# Shaping an antibody against Bacillus HPr

A methionine at the very start of the target's chain lies within this binding site, beside several beta strands and a helix bearing acidic side chains. The target is an HPr family phosphocarrier protein from Bacillus, and the binder is an antibody Fv.

Target sequence: MIEKQYTIIASTGFARAATLLVRAACKFHSHVFLLHQKKCVNLKNPPKSLIDVMSLGITPGTHIQIRAEGIDEEQALQTIENQVGRSGFIDSS

Starting antibody: VH: QVQLVQSGAEVKKPGSSVKVSCKASGYTETFNQISWVRQAPGQGLEYLGIIDRMIGSINYNEKFKGRVTITADKSTSTAYMELSSLRSEDTAVYYCARREVITLGTKNGFDVWGQGTMVTVSS VL: DVVMTQSPLSLPVTLGQPASISCRSSQSLLRSRGRNRLYWFQQRPGQSPRRLIYEASNRDSGVPDRFSGSGSGTDFTLKISRVEAEDVGVYYCMQSLELQQTFGQGTKLEIK

Here is the predicted structure of the unmutated complex.
């Protein structure tokens, strides 16, 4: 199991970013979770995952963690970082 | 700093159950995985199970055939291990330990063990 | 299940001399990016275990640099370059490929 922390930089387009997160997570065998302020969302349970992510109330300047567990956990985390970073939602640098 | 404090020693009869507590202090927010390990007198370390309190995942050692139950109470920062249908071979020191989740981009790698709980099962 | 095998099980060492402990797993512990899910623990007499090495080769904070870990895949080694009196105890390797953990049998290190 691995995780990485990201800083949230955008307040708009969150529904698109949430969709990218859930879609990317579902491509991998690993279990993938989004953590924010003591709350945890399973990213591999759509459509519930999208509702749960939107319900977190994530704001710019706060942090999230993406946690992955499984044989492809590092690839899953890297792909999520790349796709969501390209959307401008997180600071991935 | 982080400490794991376990409940006191217990003496039990065969066929009974024991429940050992493990209370975390110093950092409840980052505390997410508790492993349970036992050591019979003069023997090595034996894994019992693990709970991830953040995501709710649990894994048990199948050797115990459902005799082990691991739970947690977030409000008290306490994890519990219950072993049922006790036998004399269950006499051991029972440890809780934090299993570190590896954080990419940092070297946050400390490990914390409880002081151990002696459980004696006498016939 | 992943089986962990340590050797030797008993290791008498002269003070100031090197010591080496081998650990073998029945499955590869190697993840991507060269990460091995292999850990080393020390248990001094009467004490709880203490982690020395994480991911095969990384020393934990406060662990003396005379301890080093090496190996990859299925074969791993813990080395102590110069054994000191406080190094007496039992050493365990452990795999954590997934949630389940498996310990080696332990290696008892004694000063001769």
């Amino acid at each position: 199991m691995i995780e990485k922390q990201y800083t949230i930089i955008a307040s708009t387009g969150f529904a698109r970013a949430a969709t990218l997160l859930v879609r990317a997570a579902c491509k991998f065998h690993s279990h993938v979770f989004l953590l924010h302020q003591k709350k945890c969302v399973n990213l591999k349970n759509p459509p519930k995952s999208l509702i749960d992510v939107m319900s977190l109330g994530i704001t710019p300047g706060t942090h999230i963690q993406i946690r992955a567990e499984g044989i492809d956990e590092e690839q899953a985390l890297q792909t999520i970082e790349n796709q969501v970073g390209r959307s401008g939602f997180i600071d991935s640098s | 700093q982080v400490q794991l404090v376990q409940s006191g020693a217990e003496v039990k009869k065969p066929g009974s159950s024991v429940k050992v507590s493990c209370k975390a202090s110093g950092y409840t927010e980052t505390f997410n995985q508790i492993s349970w390990v036992r050591q019979a007198p003069g023997q090595g370390l034996e894994y019992l199970g693990i709970i991830d309190r953040m995501i709710g995942s649990i894994n048990y050692n199948e050797k115990f055939k459902g005799r082990v139950t691991i739970t947690a109470d977030k409000s008290t920062s306490t994890a519990y291990m219950e072993l049922s249908s006790l036998r004399s071979e269950d006499t051991a020191v029972y440890y809780c330990a934090r299993r570190e989740v590896i954080t990419l981009g940092t070297k946050n790698g400390f490990d914390v063990w409880g002081q151990g709980t002696m459980v004696t099962v006498s016939s | 299940d992943v089986v962990m095998t340590q050797s030797p099980l008993s290791l008498p060492v002269t003070l100031g001399q090197p010591a080496s402990i081998s650990c073998r797993s029945s499955q590869s512990l190697l993840r991507s990016r060269g990460r091995n899910r292999l850990y080393w623990f020390q248990q001094r007499p009467g004490q709880s275990p203490r982690r020395l090495i994480y991911e095969a080769s990384n020393r934990d904070s406060g662990v003396p640099d005379r301890f080093s870990g090496s190996g990859s895949g299925t074969d791993f080694t813990l080395k102590i370059s110069r054994v000191e009196a406080e190094d007496v105890g039992v050493y365990y390797c452990m795999q954590s490929l997934e949630l389940q953990q498996t310990f080696g049998q332990g290696t008892k290190l004694e000063i001769k």

Nothing here is measured; every structure and outcome is a computed prediction. Residues are numbered sequentially along each chain, without an antibody numbering scheme.

In the starting model, heavy-chain CDR-H3 runs along the target's first strand, CDR-H2 covers target M1, F33, L35 and C40, and light-chain CDR-L1 faces target E73 and E74. Each mutant is made from the best design so far, the baseline, and compared with it.

1. Heavy-chain I55 rests on target M1, F33 and C40, while heavy-chain I102 touches target I2 and pairs backbones with E3. Does I55→A/I102→Y undermine what the baseline does well? Prediction: Yes, it undermines it. No reliable binding arrangement emerges. Alanine may leave the hydrophobic patch underfilled, or tyrosine may crowd the strand pairing.

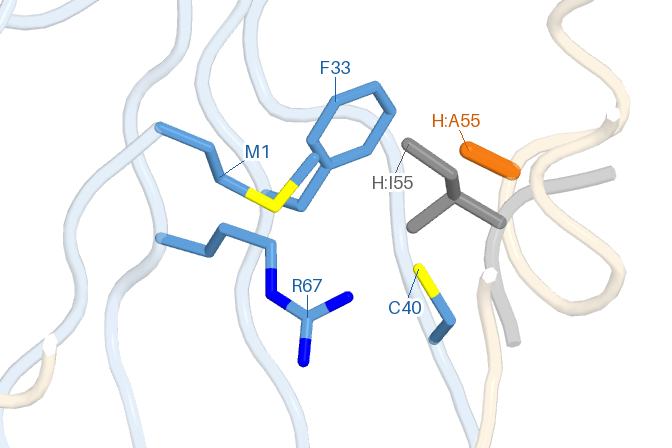
Heavy-chain I55→A, with the old side chain gray, the new one orange, and target M1, F33, C40 and R67 blue. These views use one predicted model apiece and draw its polar contacts as dashes; some don't hold up in repeat predictions, and the text doesn't count them.

2. Heavy-chain L104 pairs backbones with target E3 and touches K4 and L77; light-chain R37 forms a salt bridge with target E73. Does L104→F/R37→K reduce binding? Prediction: Yes, it reduces expected binding. The antibody's placement becomes uncertain. Phenylalanine may be too bulky, and lysine, though still positive, lacks arginine's reach.

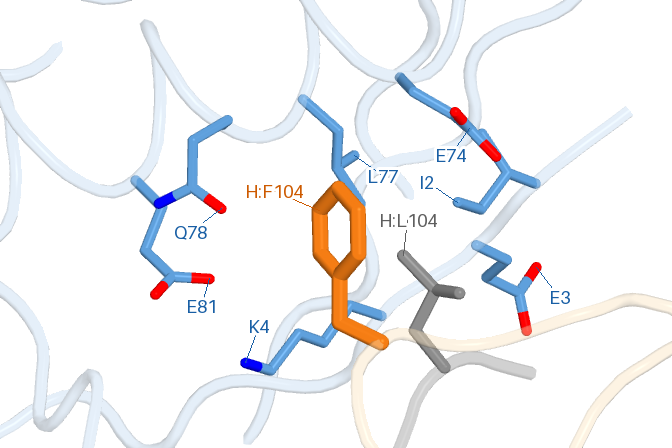
Heavy-chain L104→F among target E3, K4, L77 and Q78.

3. Heavy-chain G105 makes no consistent target contact, and light-chain R33 hydrogen-bonds to target Q78. Does G105→N/R33→L compromise recognition? Prediction: No, recognition improves, and this mutant becomes the baseline. The asparagine lies against target K4 and Q5 and bonds to the Q5 backbone. The leucine touches target E74 and bonds to it through its own backbone, although light-chain R35 loses its salt bridge there. A longer grip on the strand plausibly helps, but either mutation could supply the gain.

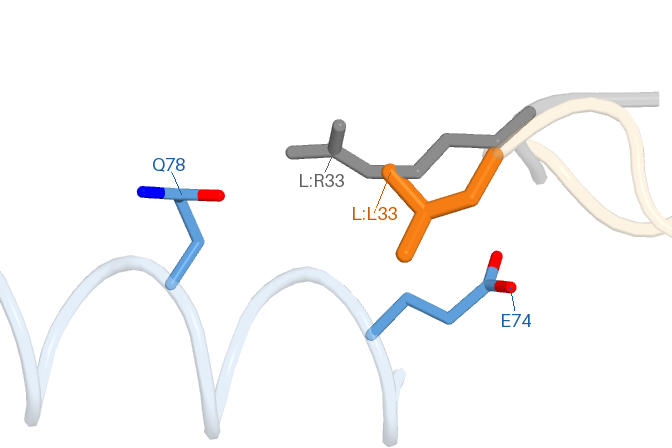
Light-chain R33→L beside target E74 and Q78.

4. Heavy-chain S57 grazes target M1, and light-chain L33 sits against target E74. Does S57→D/L33→N undermine the baseline's strengths? Prediction: Yes, severely. With no dependable model of the complex, the cause is unclear. One possibility is that aspartate brings unwelcome negative charge toward an already acidic site.

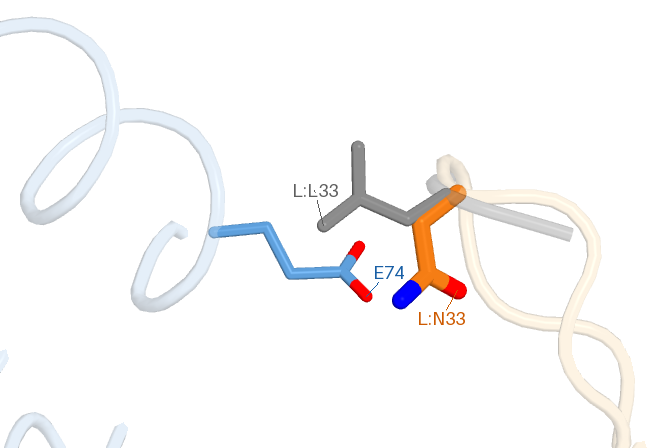
Light-chain L33→N near target E74, overlaid on the earlier design's pose.

5. Heavy-chain N105 bonds to the backbone of target Q5, and light-chain S32 hydrogen-bonds to target E74. Does N105→D/S32→D weaken binding? Prediction: Yes, computed binding falls sharply. The new contacts cannot be established, but chemistry suggests a reason. Aspartate lacks the side-chain hydrogen-bond donors of asparagine and serine, and in the light chain it would face a negative glutamate.

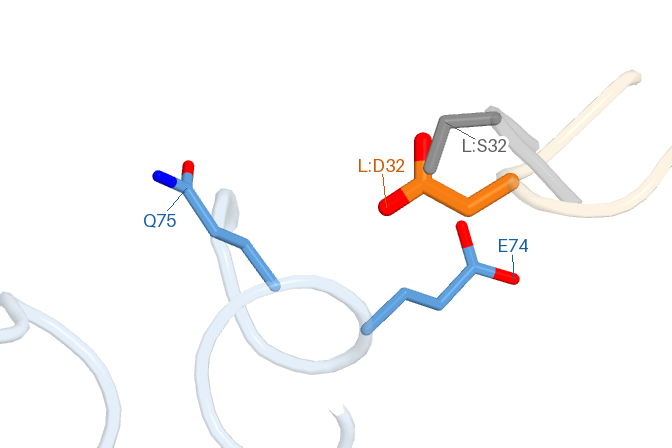
Light-chain S32→D near target E74 and Q75, overlaid on the earlier design's pose.

6. Heavy-chain I102 lies along target I2 and E3, heavy-chain T106 touches target Q5, and light-chain S32 bonds to target E74. Does I102→Y/T106→N/S32→N compromise recognition? Prediction: Yes, recognition is badly compromised. The antibody finds no convincing position. Isoleucine and threonine are beta-branched and favor extended backbones, so replacing both may loosen the strand pairing.

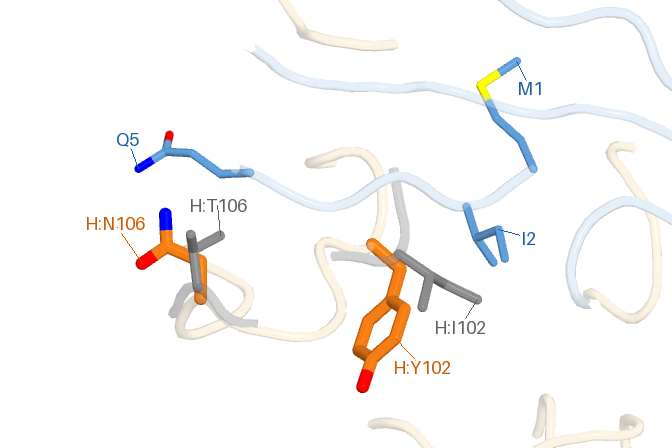
Heavy-chain I102→Y/T106→N along target M1, I2 and Q5.

7. Heavy-chain I55 nestles among target M1, F33, C40 and R67, while heavy-chain L104 meets target E3 and K4. Does I55→W/L104→H undermine the existing fit? Prediction: Yes, by a wide margin. No trustworthy complex results. Both mutations exchange aliphatic side chains for rigid rings, which may fit these surfaces poorly.

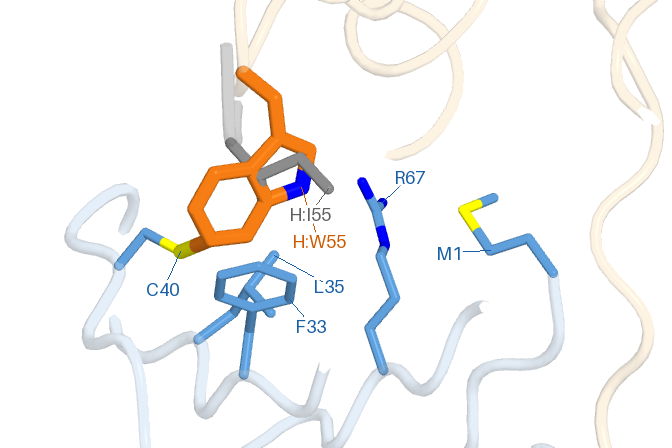
Heavy-chain I55→W among target M1, F33, L35, C40 and R67.

8. Heavy-chain I55 covers the patch around target F33, and heavy-chain N105 reaches target K4 and Q5. Does I55→H/N105→T reduce binding? Prediction: Yes, modelled binding is much weaker. The geometry is unresolved. Histidine may be too polar for the patch, and threonine may fall short of the backbone that asparagine reaches.

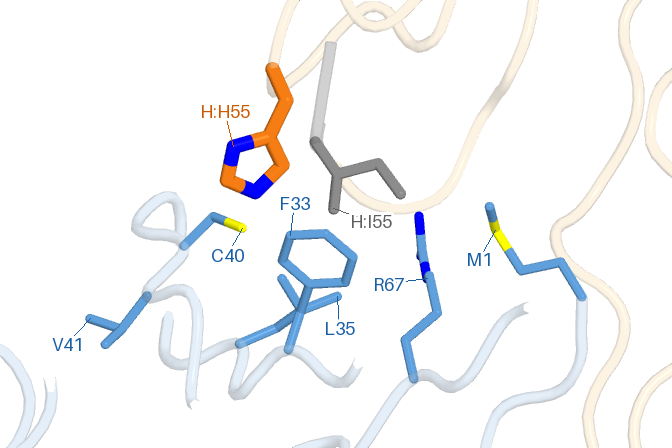
Heavy-chain I55→H near target M1, F33 and C40, overlaid on the earlier design's pose.

9. Heavy-chain M54 touches target L35 and K38, while heavy-chain I102 and N105 line the target strand from I2 to Q5. Does M54→F/I102→T/N105→G compromise recognition? Prediction: Yes, greatly. There is no clear binding mode to inspect. Glycine gives up a side-chain hydrogen bond, threonine offers less nonpolar surface, and phenylalanine is less pliable than methionine; any of these could contribute.

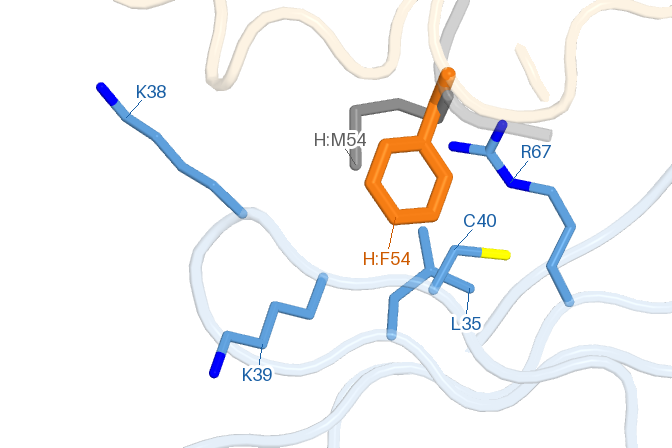
Heavy-chain M54→F beside target L35, K38 and R67.

10. Heavy-chain S57 only brushes target M1, whereas light-chain R37 forms a salt bridge with target E73. Does S57→N/R37→N undermine what already works? Prediction: Yes, it undermines it. Heavy-chain N57 skims target F33 and E69, and light-chain N37 has no lasting contact. Elsewhere, heavy-chain T103 bonds to target E3 and light-chain R35 regains its bridge to target E74, but heavy-chain packing on target M1 and I2 thins. The lost packing and E73 bridge probably outweigh those gains.

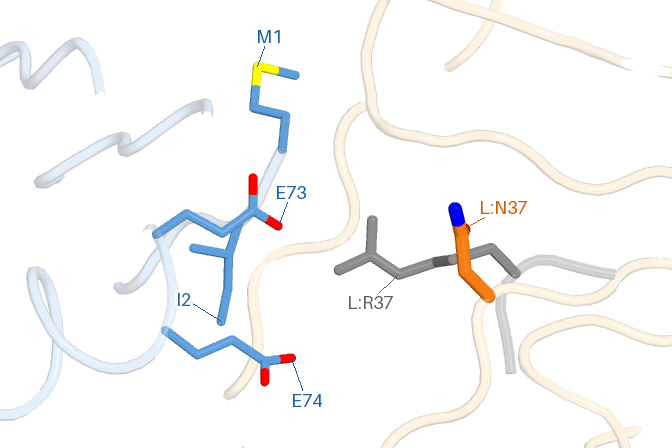
Light-chain R37→N with target M1, I2, E73 and E74.

11. Heavy-chain M54 contacts target L35 and K38, heavy-chain N105 contacts target K4 and Q5, and light-chain L33 contacts target E74. Does M54→F/N105→G/L33→R reduce binding? Prediction: Yes, expected binding drops steeply. This mutant amounts to the starting antibody with only M54→F added. Unlike that antibody, it cannot be placed reliably, which suggests that the ring fits less well than flexible methionine.

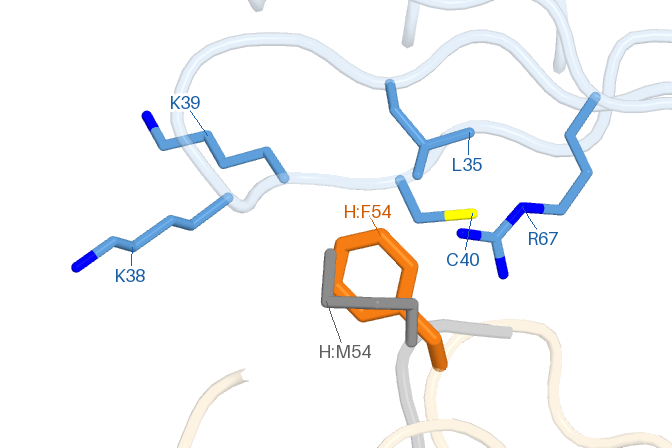
Heavy-chain M54→F with target L35, K38, K39, C40 and R67.

12. Heavy-chain T103 leans on target E3, and light-chain R31 on target E74. Does T103→D/R31→M compromise recognition? Prediction: Yes, recognition suffers heavily. The modelled complex is too uncertain to read, but charge is a likely cause. One mutation puts an acid beside a glutamate, and the other removes a positive charge from beside the acidic helix.

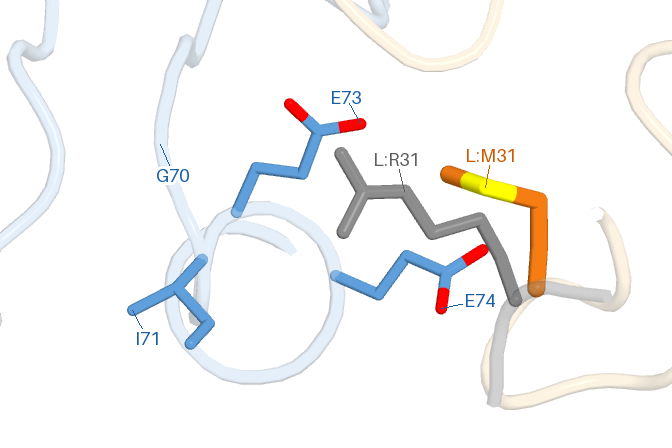
Light-chain R31→M near target G70, I71, E73 and E74, overlaid on the earlier design's pose.

13. Heavy-chain L104 and N105 follow target E3 through Q5, and light-chain L33 rests on target E74. Does L104→W/N105→G/L33→R undermine the baseline's fit? Prediction: Yes, drastically. No credible placement is found. The reversions undo the earlier gain, and tryptophan may be too large for the space by target K4 and L77, in keeping with the other rings tried there.

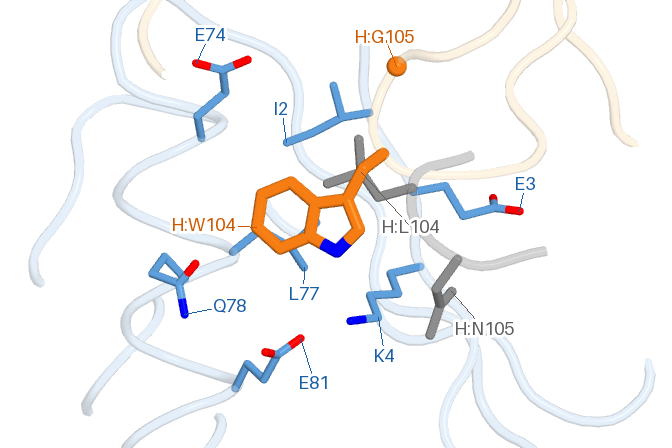
Heavy-chain L104→W/N105→G near target E3, K4 and L77.

14. Heavy-chain F31 has no regular target contact, heavy-chain I55 touches target M1, F33, C40 and R67, and heavy-chain T106 touches target Q5. Does F31→R/I55→V/T106→R reduce binding? Prediction: No, it greatly increases predicted binding, and this mutant becomes the baseline. Heavy-chain R31 reaches target E3, while heavy-chain R106 forms a salt bridge with that glutamate and a hydrogen bond with target Q5. Valine keeps isoleucine's partners, and heavy-chain T30 and I102 add backbone bonds to target R67 and M1, respectively. Positive charge around target E3 is a plausible driver, though no mutation is tested alone.

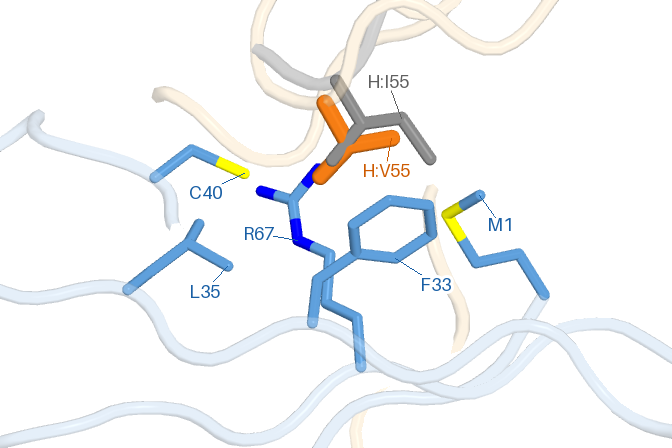
Heavy-chain I55→V among target M1, F33, L35, C40 and R67.

15. Heavy-chain R31 touches target E3, and heavy-chain Q33 grazes target M1. Light-chain R31 bonds to the backbones of target G70 and I71 and bridges to E73. Does heavy-chain R31→H/Q33→N with light-chain R31→Y compromise recognition? Prediction: Yes, severely. The binding arrangement is left in doubt. Replacing both arginines with largely neutral rings probably sacrifices attraction to the target's glutamates.

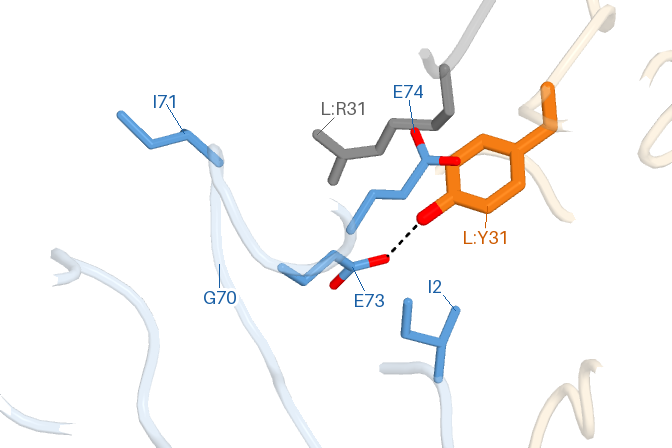
Light-chain R31→Y beside target G70, I71, E73 and E74.

16. Heavy-chain V55 covers target M1, F33, C40 and R67, and light-chain L33 touches target E74. Does V55→I/L33→D undermine what the baseline does well? Prediction: No, it roughly keeps pace, but is not carried forward. Isoleucine retains the same partners, while aspartate sits near the like-charged target E74. Heavy-chain R106 loses its salt bridge and some backbone bonds disappear, yet heavy-chain S57 and T103 gain hydrogen bonds to target E69 and E3, respectively. These shifts may cancel out.

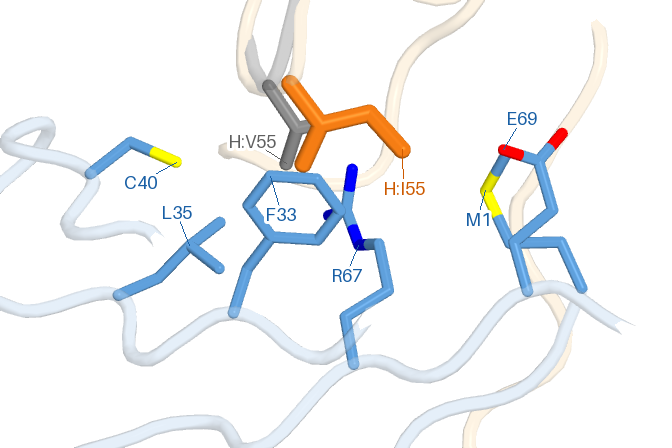
Heavy-chain V55→I with target M1, F33, C40, R67 and E69.

17. Heavy-chain V101 lies against target M1, I2 and R67, heavy-chain T103 brushes target E3, and light-chain L33 meets target E74. Does V101→R/T103→R/L33→R weaken binding? Prediction: Yes, computed binding is far weaker. No well-defined complex emerges. Positive charge seems to need the right location: replacing the compact valine could crowd the interface and repel target R67.

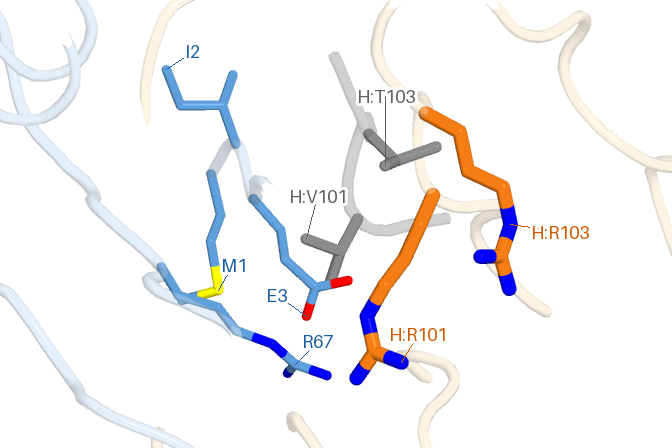
Heavy-chain V101→R/T103→R near target M1, I2, E3 and R67, overlaid on the earlier design's pose.

18. Heavy-chain R99 makes no persistent target contact, and light-chain E98 sits near the similarly negative target E69. Does R99→T/E98→Q compromise recognition? Prediction: Yes, by a wide margin. Neither new residue engages the target consistently. Heavy-chain T30 loses its bond to target R67, heavy-chain V55 its contact there, and heavy-chain R31 its contact with target E3. Contacts at the mutated positions do not explain this; perhaps the original arginine supports the shape of CDR-H3.

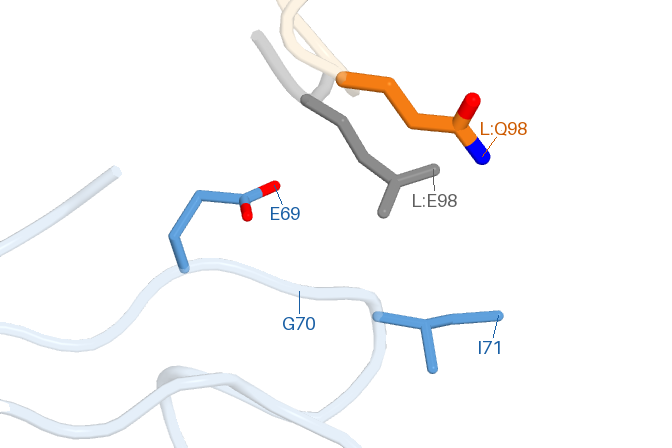
Light-chain E98→Q beside target E69, G70 and I71.

The best design is mutant 14, carrying heavy-chain F31→R/I55→V/G105→N/T106→R and light-chain R33→L. It is predicted to bind far better than the starting antibody, with moderate confidence in the modelled interface.

Final antibody: VH: QVQLVQSGAEVKKPGSSVKVSCKASGYTETRNQISWVRQAPGQGLEYLGIIDRMVGSINYNEKFKGRVTITADKSTSTAYMELSSLRSEDTAVYYCARREVITLNRKNGFDVWGQGTMVTVSS VL: DVVMTQSPLSLPVTLGQPASISCRSSQSLLRSLGRNRLYWFQQRPGQSPRRLIYEASNRDSGVPDRFSGSGSGTDFTLKISRVEAEDVGVYYCMQSLELQQTFGQGTKLEIK

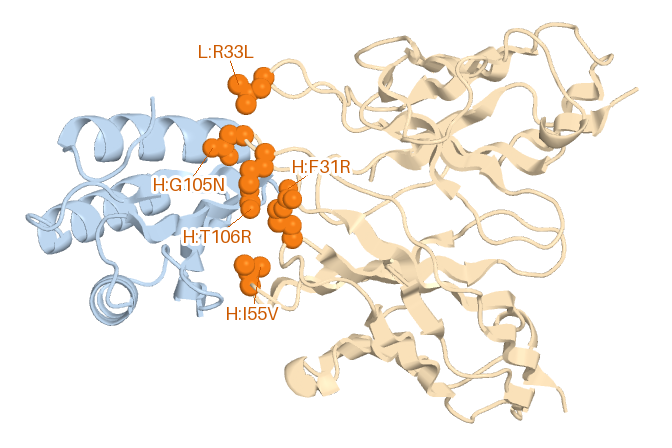
The final complex, with the target pale blue, the antibody pale orange, and side chains that differ from the start as orange spheres.

What does this target want from a binder? The predictions favor a heavy-chain CDR-H3 that pairs backbones with target M1 and E3, with aliphatic side chains at heavy-chain V101, I102 and L104. Alongside these, they favor a hydrogen-bonding amide at heavy-chain N105 and arginines at heavy-chain 31 and 106, near target E3. The patch around target F33, L35 and C40 suits flexible methionine at heavy-chain 54 and valine or isoleucine at heavy-chain 55, while heavy-chain D52 complements target R67.

At the acidic helix, the models favor light-chain R31 and R37 facing target E73, and the small hydroxyl side chain of light-chain S32 facing target E74. Light-chain 33 appears more tolerant.

Because the mutations come in groups, the cautions are tentative. The predictions disfavor rings at heavy-chain 54, 55, 102 and 104, aspartate at heavy-chain 57, 103 and 105 or light-chain 32, and arginine at heavy-chain 101. They also favor keeping heavy-chain R99 and light-chain E98, even though their target contacts make them look dispensable.